Client: The target is lipoate--protein ligase from a Desulfobacterales bacterium: MQQRDKDEALQIKMDELKTLMMNDSWLYIRAGTKIVHEVHKARGGLIRADFEVREGRLGRVCLSGDFFYFPGKAVTRLESRLEGRPTEEAPTVLTQFYSEEGIEIPGIKVDDWMKVLDVRGR

The starting minibinder is: HSSAEELEELEEALEFLRQLMREVRKVLEEAAKLGNEDLMRQAARFFREALRNYREVAARFRRLQ

Backbone model:
């Protein structure tokens, strides 16, 4: 007679380990996520970006600092448009954002944002 | 959001992956005692995947220190 009871118990344990590694909330098993923190002093004030990059795409993006902006949701809107985009598309997203009527962020231009969002060579 | 929080999360992931590697080594040892080559292959593959994940997390941890 085969030792099927021991083989079965061991397979169950192996399957349990596979499940733990695949479905565990350990955030970093999804390898390739890079976290970036950058600051830059623009003419209009200090700007800061904190963001994730995964597989060449922007993840969560937090833009902050001590600069004037209008309307009140302008920065949140920009954050949302950057999320999910390939990192090399950030200049295009920013250019399109600044083309919108009613956006005012004095002294901070696309090039300033790119100093905190450009991940080439990083 | 903070570097300290990030380092703590990475340390927890490293500890978790070390635990998985310890457990699968036991599975490999028991599979060898039973002569179960299929389970040995499964355990070896799992160990390599866990080690790869460990190395990626460890590299990120070192960059934040």
């Amino acid at each position: 007679m085969q030792q099927r009871d021991k083989d079965e118990a061991l397979q169950i344990k192996m399957d349990e380990l596979k499940t733990l590694m695949m479905n565990d909330s350990w955030l970093y098993i999804r390898a390739g996520t890079k976290i970036v923190h950058e600051v830059h002093k623009a003419r209009g004030g200090l700007i800061r970006a904190d963001f994730e990059v995964r597989e060449g795409r922007l993840g969560r993006v937090c833009l902050s600092g001590d600069f004037f902006y209008f309307p009140g949701k302008a920065v949140t809107r920009l954050e949302s448009r950057l999320e999910g985009r390939p990192t090399e598309e950030a200049p295009t997203v920013l250019t399109q954002f600044y083309s919108e009527e009613g956006i005012e962020i004095p002294g901070i231009k696309v090039d300033d944002w790119m100093k905190v969002l450009d991940v080439r060579g990083r | 959001h903070s570097s300290a929080e990030e380092l703590e999360e990475l340390e927890e992931a490293l500890e978790f992956l070390r635990q998985l590697m310890r457990e699968v080594r036991k599975v490999l040892e028991e599979a060898a005692k039973l002569g179960n080559e299929d389970l040995m292959r499964q355990a070896a593959r799992f160990f390599r995947e866990a080690l790869r994940n460990y190395r990626e997390v460890a590299a990120r941890f070192r960059r934040l220190q």

Consultant: All structures and binding effects here are model predictions, and experiments might show something different.

Client: Are Leu17 to Ala and Glu56 to Gln likely to reinforce the binder's interaction with the target?

Consultant: No, they likely undermine it, so the starting design remains the parent. Ala17 still touches target Trp26, but offers the ring less surface than leucine. Gln56 leaves target Ala31 and only grazes Arg30. Either edit could be responsible.

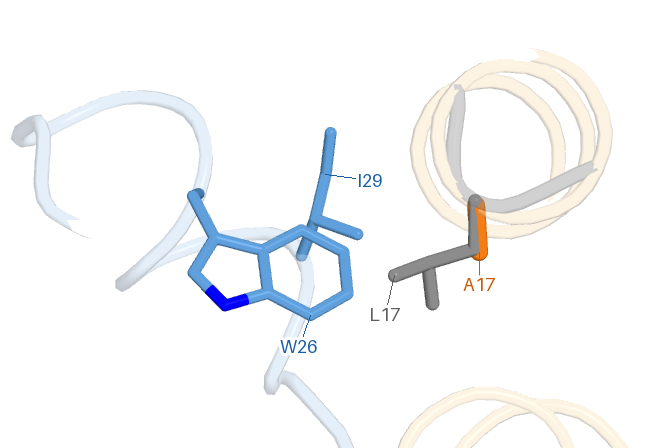
Leu17 to Ala near target Trp26 and Ile29, with the old side chain gray, the new one orange and target residues blue. Here and below, any dashes link polar atoms that lie close in one sampled model; a bond that most other predictions lack is treated as absent in the text.

Client: Does the variant with Val27 to Trp and Ala50 to Tyr outperform the parent at binding?

Consultant: No, it is predicted to underperform badly. Val27 rested against target Leu10, and Ala50 just reached target Met21. The variant cannot be placed reliably, so its contacts are unknown, but these large rings may not fit where small side chains faced the target.

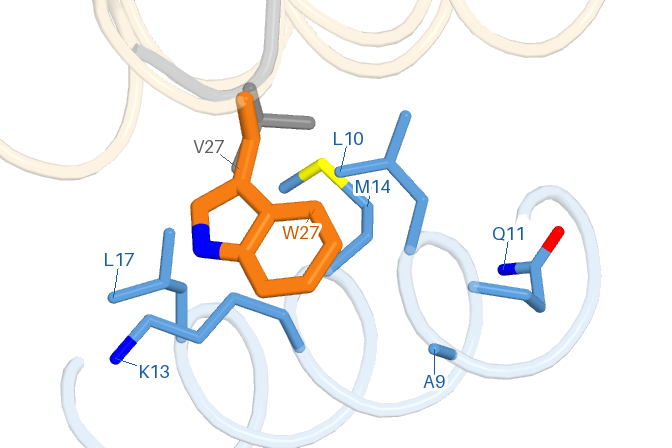
Val27 to Trp, overlaid on the parent's pose, near target Leu10, Lys13, Met14 and Leu17.

Client: How would you tag Glu30 to Ile with Asp38 to Gln: better, worse or tie?

Consultant: Worse, by prediction. Ile30 meets target Leu10 just as the glutamate did, and Gln38 gives up a faint contact with target Gln11. Both edits remove negative charge, but the contacts offer no clear explanation.

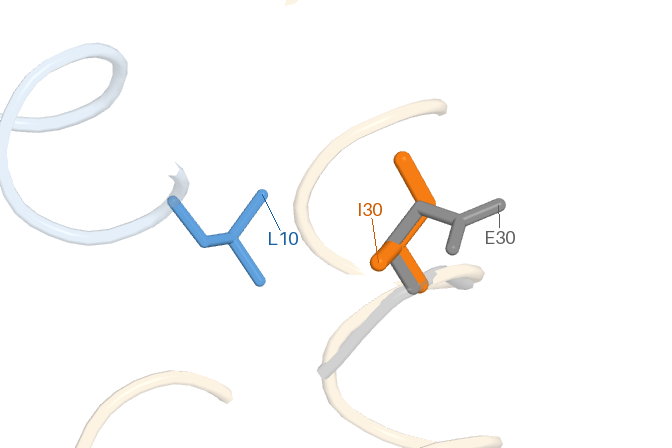
Glu30 to Ile beside target Leu10.

Client: Would Glu9 to Arg, Arg41 to Met, Glu49 to Tyr and Asn53 to Asp reinforce the interaction?

Consultant: Yes, they likely reinforce it, and this variant becomes the parent. The pose shifts. Asp53 trades the asparagine's contact with target Trp26 for salt bridges to target Arg30 and Arg60. Tyr49 lies against target Met21 and Arg60 and hydrogen bonds to Glu83, whereas the glutamate only brushed Met21. Arg9 gains a backbone hydrogen bond to target Tyr28, while position 41 has no lasting contact either way. An acid and an aromatic ring plausibly suit this arginine-rich patch, though no single edit can take the credit.

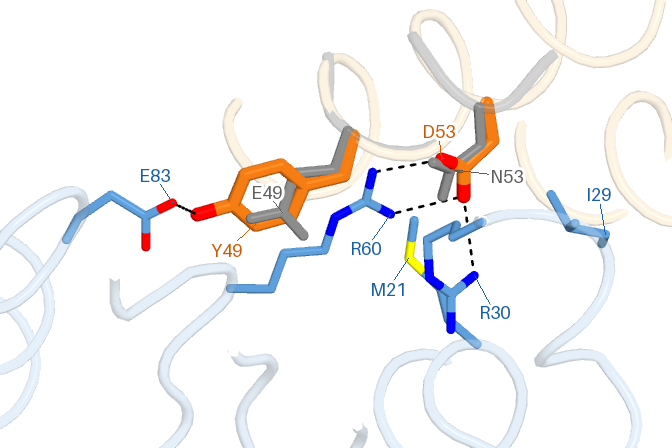
Asn53 to Asp and Glu49 to Tyr among target Met21, Ile29, Arg30, Arg60 and Glu83.

Client: Does Glu12 to Tyr with Tyr49 to Asn outperform this parent?

Consultant: No, it underperforms in the predictions. Asn49 still touches target Arg60 but loses Met21 and the hydrogen bond to Glu83, probably because it is too short. Tyr12 loses the glutamate's slight contact with target Trp26.

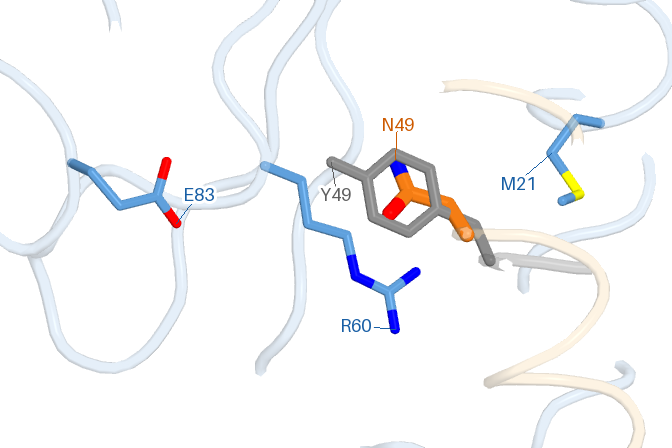
Tyr49 to Asn near target Met21, Arg60 and Glu83.

Client: Better, worse or tie for Leu20 to Pro with Leu34 to Ile?

Consultant: Far worse, as modelled. Pro20 still reaches target Met21, but proline lacks the backbone hydrogen a helix needs and may distort the binder's first helix. Ile34 keeps the backbone hydrogen bond to target Gln3, while its side chain moves from Gln3 toward Leu10. Binder Val27 also loses target Leu10 and Met14.

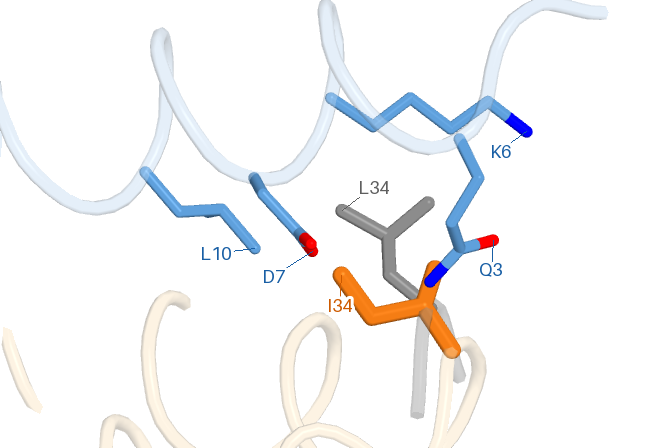
Leu34 to Ile near target Gln3, Lys6, Asp7 and Leu10.

Client: Are Tyr49 to Glu and Val57 to Thr likely to strengthen the interaction?

Consultant: No, they likely weaken it greatly. Glu49 holds none of the tyrosine's contacts, and the more polar Thr57 loses valine's contact with target Ile29. Binder Arg45 also lets go of target Val61 and Glu79. I infer that this face of the second helix needs nonpolar surface as well as charge.

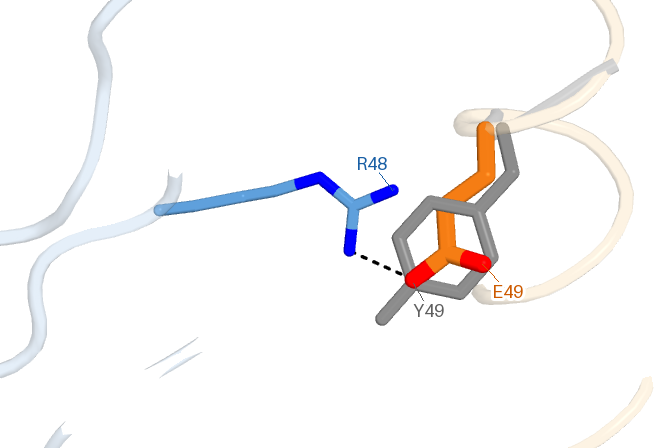
Tyr49 to Glu, shown with target Arg48.

Client: Does Arg9 to Leu with Glu12 to Tyr bind better than the parent?

Consultant: No, it is expected to bind less well. Leu9 keeps the backbone hydrogen bond to target Tyr28 but loses arginine's side-chain contact with it. This time Tyr12 does settle against target Trp26, which apparently is not enough to compensate.

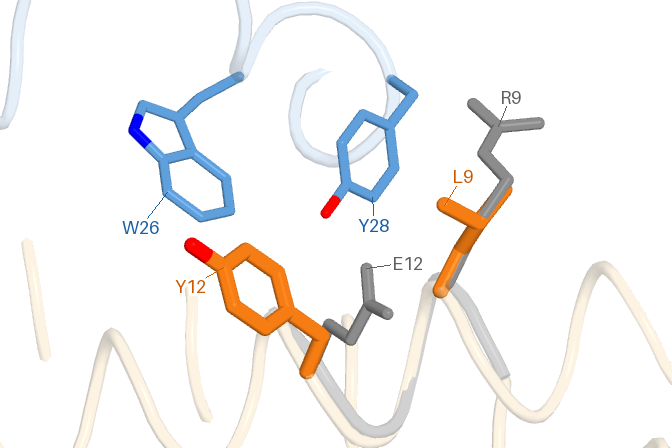
Arg9 to Leu and Glu12 to Tyr beside target Trp26 and Tyr28.

Client: Which tag fits Glu30 to Tyr with Glu56 to Ala?

Consultant: The predicted tag is worse. Tyr30 touches target Leu10, as glutamate already did, and Ala56 loses light contacts with target Ile29 and Arg54. Both variants that replace Glu30 or Glu56 earlier also fell behind, so these acids may be useful, but neither has been changed alone.

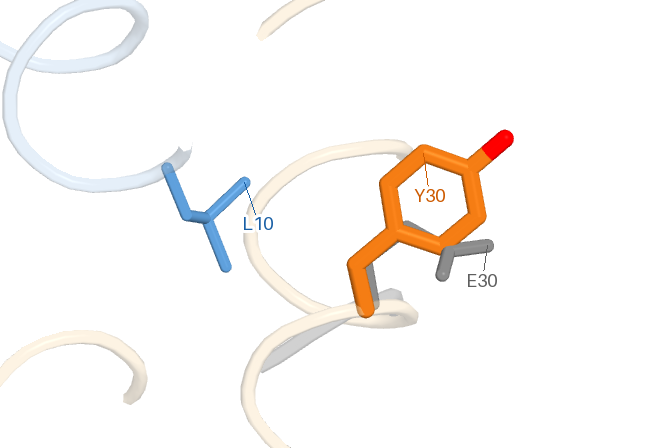
Glu30 to Tyr beside target Leu10.

Client: Is the interaction likely to be reinforced by Leu20 to Ser and Arg52 to Glu?

Consultant: Yes, likely reinforced, and both edits carry forward into the new parent. Binder Arg52 sat close to target Arg60, positive beside positive, and Glu52 turns that into a salt bridge. Ser20 keeps target Met21 but loses Leu17, while binder Phe16 now reaches Met21. The charge reversal is the more natural explanation, though the two effects are not separated.

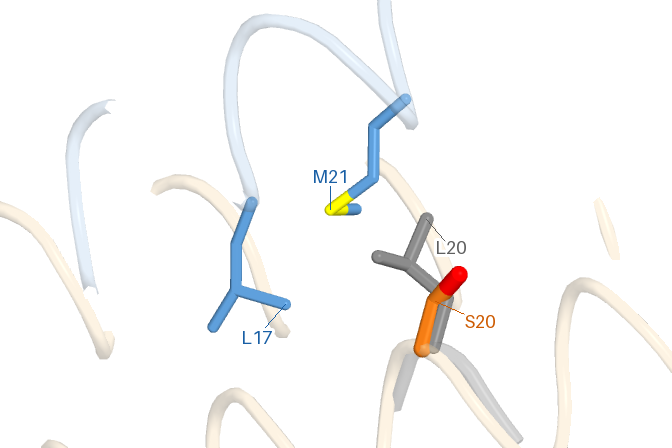
Leu20 to Ser near target Leu17 and Met21.

Client: Does a variant with Arg9 to Glu, Leu34 to Arg, Met41 to Arg and Phe46 to Gln outperform that parent?

Consultant: No, it is predicted to fall far short. Phe46 lay among target Met14, Lys18, Met21, Met22 and Cys62, and the smaller, polar Gln46 loses Met22 and Cys62. Glu9 loses target Tyr28, and Arg34 loses the backbone hydrogen bond to target Gln3. Arg41 gains a salt bridge to target Glu79 and a hydrogen bond to the Leu63 backbone, so a useful edit could be hidden among the losses.

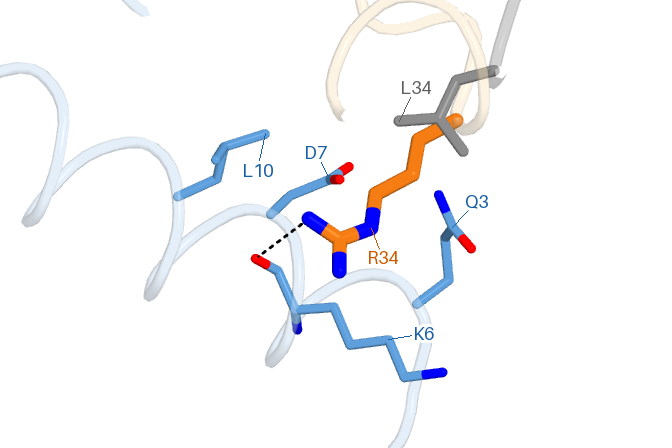
Leu34 to Arg near target Gln3, Lys6, Asp7 and Leu10.

Client: Better, worse or tie for Leu10 to Pro with Tyr49 to Phe?

Consultant: Worse, according to the predictions. Phe49 stays against target Arg60, but without the hydroxyl it cannot hydrogen bond to Glu83. Binder position 10 makes no lasting contact before or after, yet proline there could disturb the helix, so the cost cannot be assigned to the hydroxyl alone.

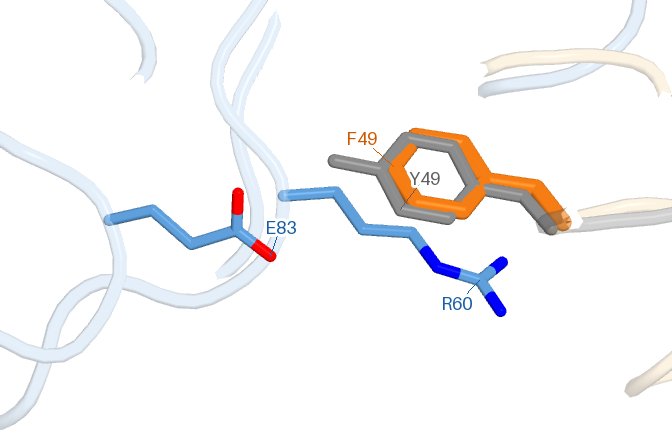
Tyr49 to Phe near target Arg60 and Glu83.

Client: Would Phe16 to Val and Asp53 to Tyr reinforce the interaction?

Consultant: No, they likely undermine it severely. Val16 keeps target Trp26 but exchanges Met21 for Leu20. Tyr53 touches target Met21, Arg30 and Arg60 and hydrogen bonds to target Glu52 and Arg60, but gives up aspartate's salt bridge to Arg60. The added contacts apparently cannot replace that charge pair, the ring at position 16, or both.

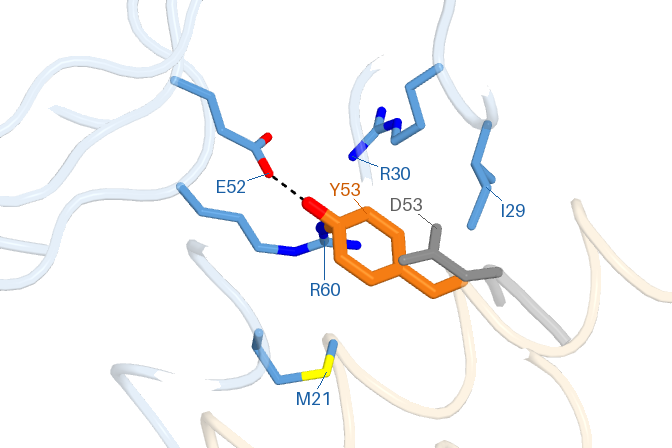
Asp53 to Tyr among target Met21, Ile29, Arg30, Glu52 and Arg60.

Client: Does combining Glu12 to Asp, Phe16 to Tyr, Leu34 to Arg and Glu52 to Gln outperform the parent?

Consultant: No, its predicted binding is much weaker. Gln52 reduces the salt bridge with target Arg60 to a neutral hydrogen bond. Tyr16 hydrogen bonds to the backbone of target Leu20 but loses Met21. Arg34 loses target Gln3 and puts a positive charge near Lys6, while Asp12 slips away from target Trp26. Any of these could contribute.

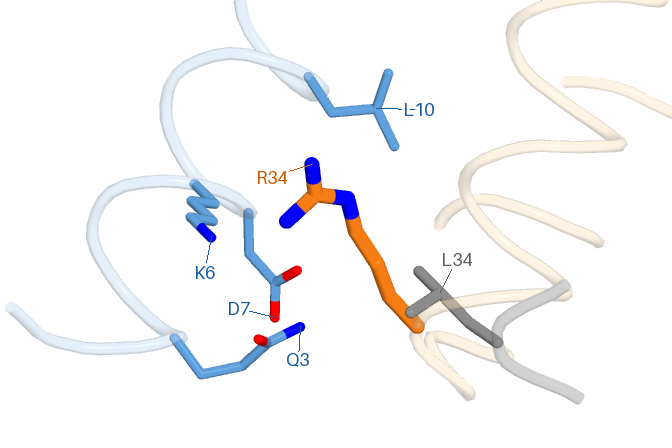
Leu34 to Arg, shown with target Gln3, Lys6, Asp7 and Leu10.

Client: How would you tag Phe16 to Trp with Glu52 to Gly?

Consultant: Worse, as computed. Trp16 keeps target Trp26 but, like valine and tyrosine, loses Met21, which suggests phenylalanine fits best between them. Gly52 abandons the salt bridge to target Arg60 and may also loosen the helix.

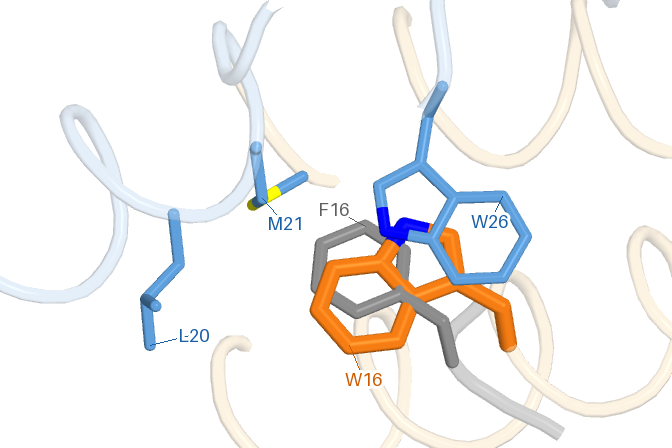
Phe16 to Trp near target Leu20, Met21 and Trp26.

Client: Are Lys33 to Gly and Met41 to Arg likely to reinforce the interaction?

Consultant: Yes, they likely do, and this becomes the parent. Met41 touched target Lys73, whereas Arg41 lies against Val75, hydrogen bonds to the Leu63 backbone and forms a salt bridge with Glu79. Position 33 has no lasting contact either way, so arginine is the likelier cause. The starting design also had Arg41, without these contacts, which suggests its value depends on the shifted pose.

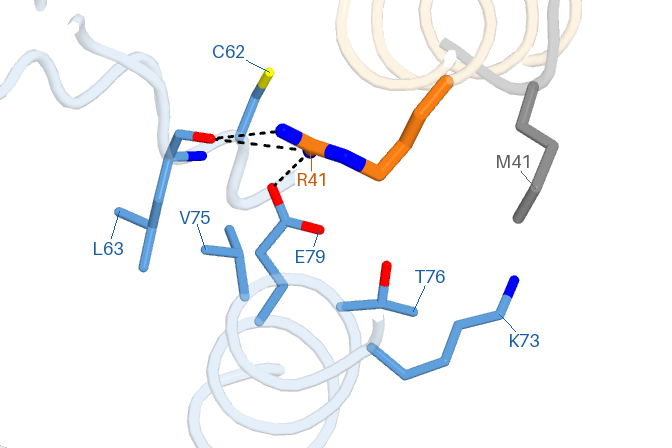
Met41 to Arg near target Leu63, Lys73, Val75 and Glu79.

Client: Does Leu34 to Val with Leu39 to Met outperform this parent?

Consultant: No, it is predicted to underperform by a wide margin. Val34 keeps the backbone hydrogen bond to target Gln3, but its shorter side chain loses Gln3 and Lys6. Met39 touches the same target residues as leucine: Leu10, Gln11 and Met14. Binder Phe16, Val24 and Val27 lose contacts too, so the first helix may sit less snugly.

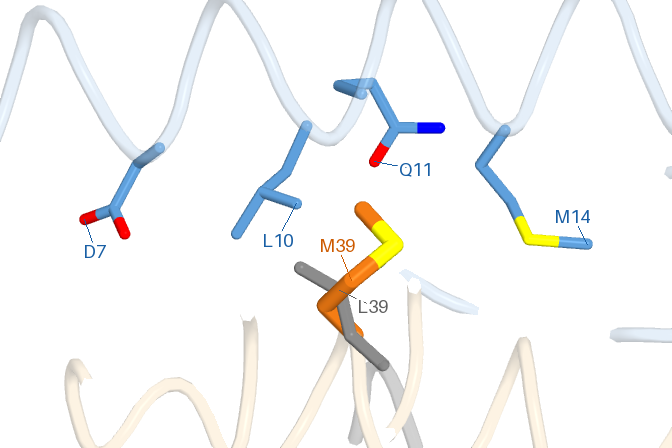
Leu39 to Met near target Asp7, Leu10, Gln11 and Met14.

Client: Which design comes out best overall?

Consultant: The one from the step with Lys33 to Gly and Met41 to Arg, which also carries Arg9, Ser20, Tyr49, Glu52 and Asp53. It is predicted to bind far better than the start, with a confidently modelled interface: HSSAEELERLEEALEFLRQSMREVRKVLEEAAGLGNEDLMRQAARFFRYALEDYREVAARFRRLQ

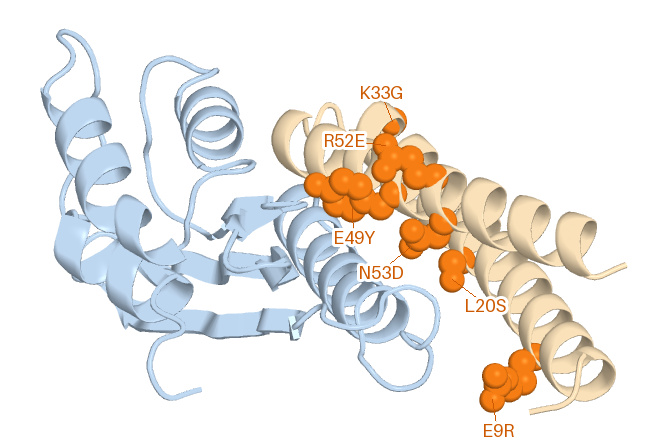
The final complex, with the target pale blue, the binder pale orange and side chains that differ from the start as orange spheres.

Client: What does this target want from a binder?

Consultant: The predictions favor a nonpolar core with matched charges around it. Binder Val24, Val27, Leu39 and Phe46 cover the target helix bearing Leu10, Met14, Leu17 and Met21. Phe16 spans target Met21 and Trp26, while Leu34 rests against target Gln3 and Lys6. Every variant replacing Phe16 or Leu34 fared worse, although always alongside other edits.

Along the second helix, they favor acids at binder positions 52, 53 and 56 facing target Arg30 and Arg60, and arginines at 41 and 45 facing target Glu79. Tyr49 suits target Arg60, Val57 suits Ile29, and Gln42 supplies hydrogen bonds to Gln11 and Lys18.

They disfavor proline within the first helix, large rings at 27 and 50 together, a positive charge facing target Arg60, and trading a salt bridge for bulk or a neutral hydrogen bond.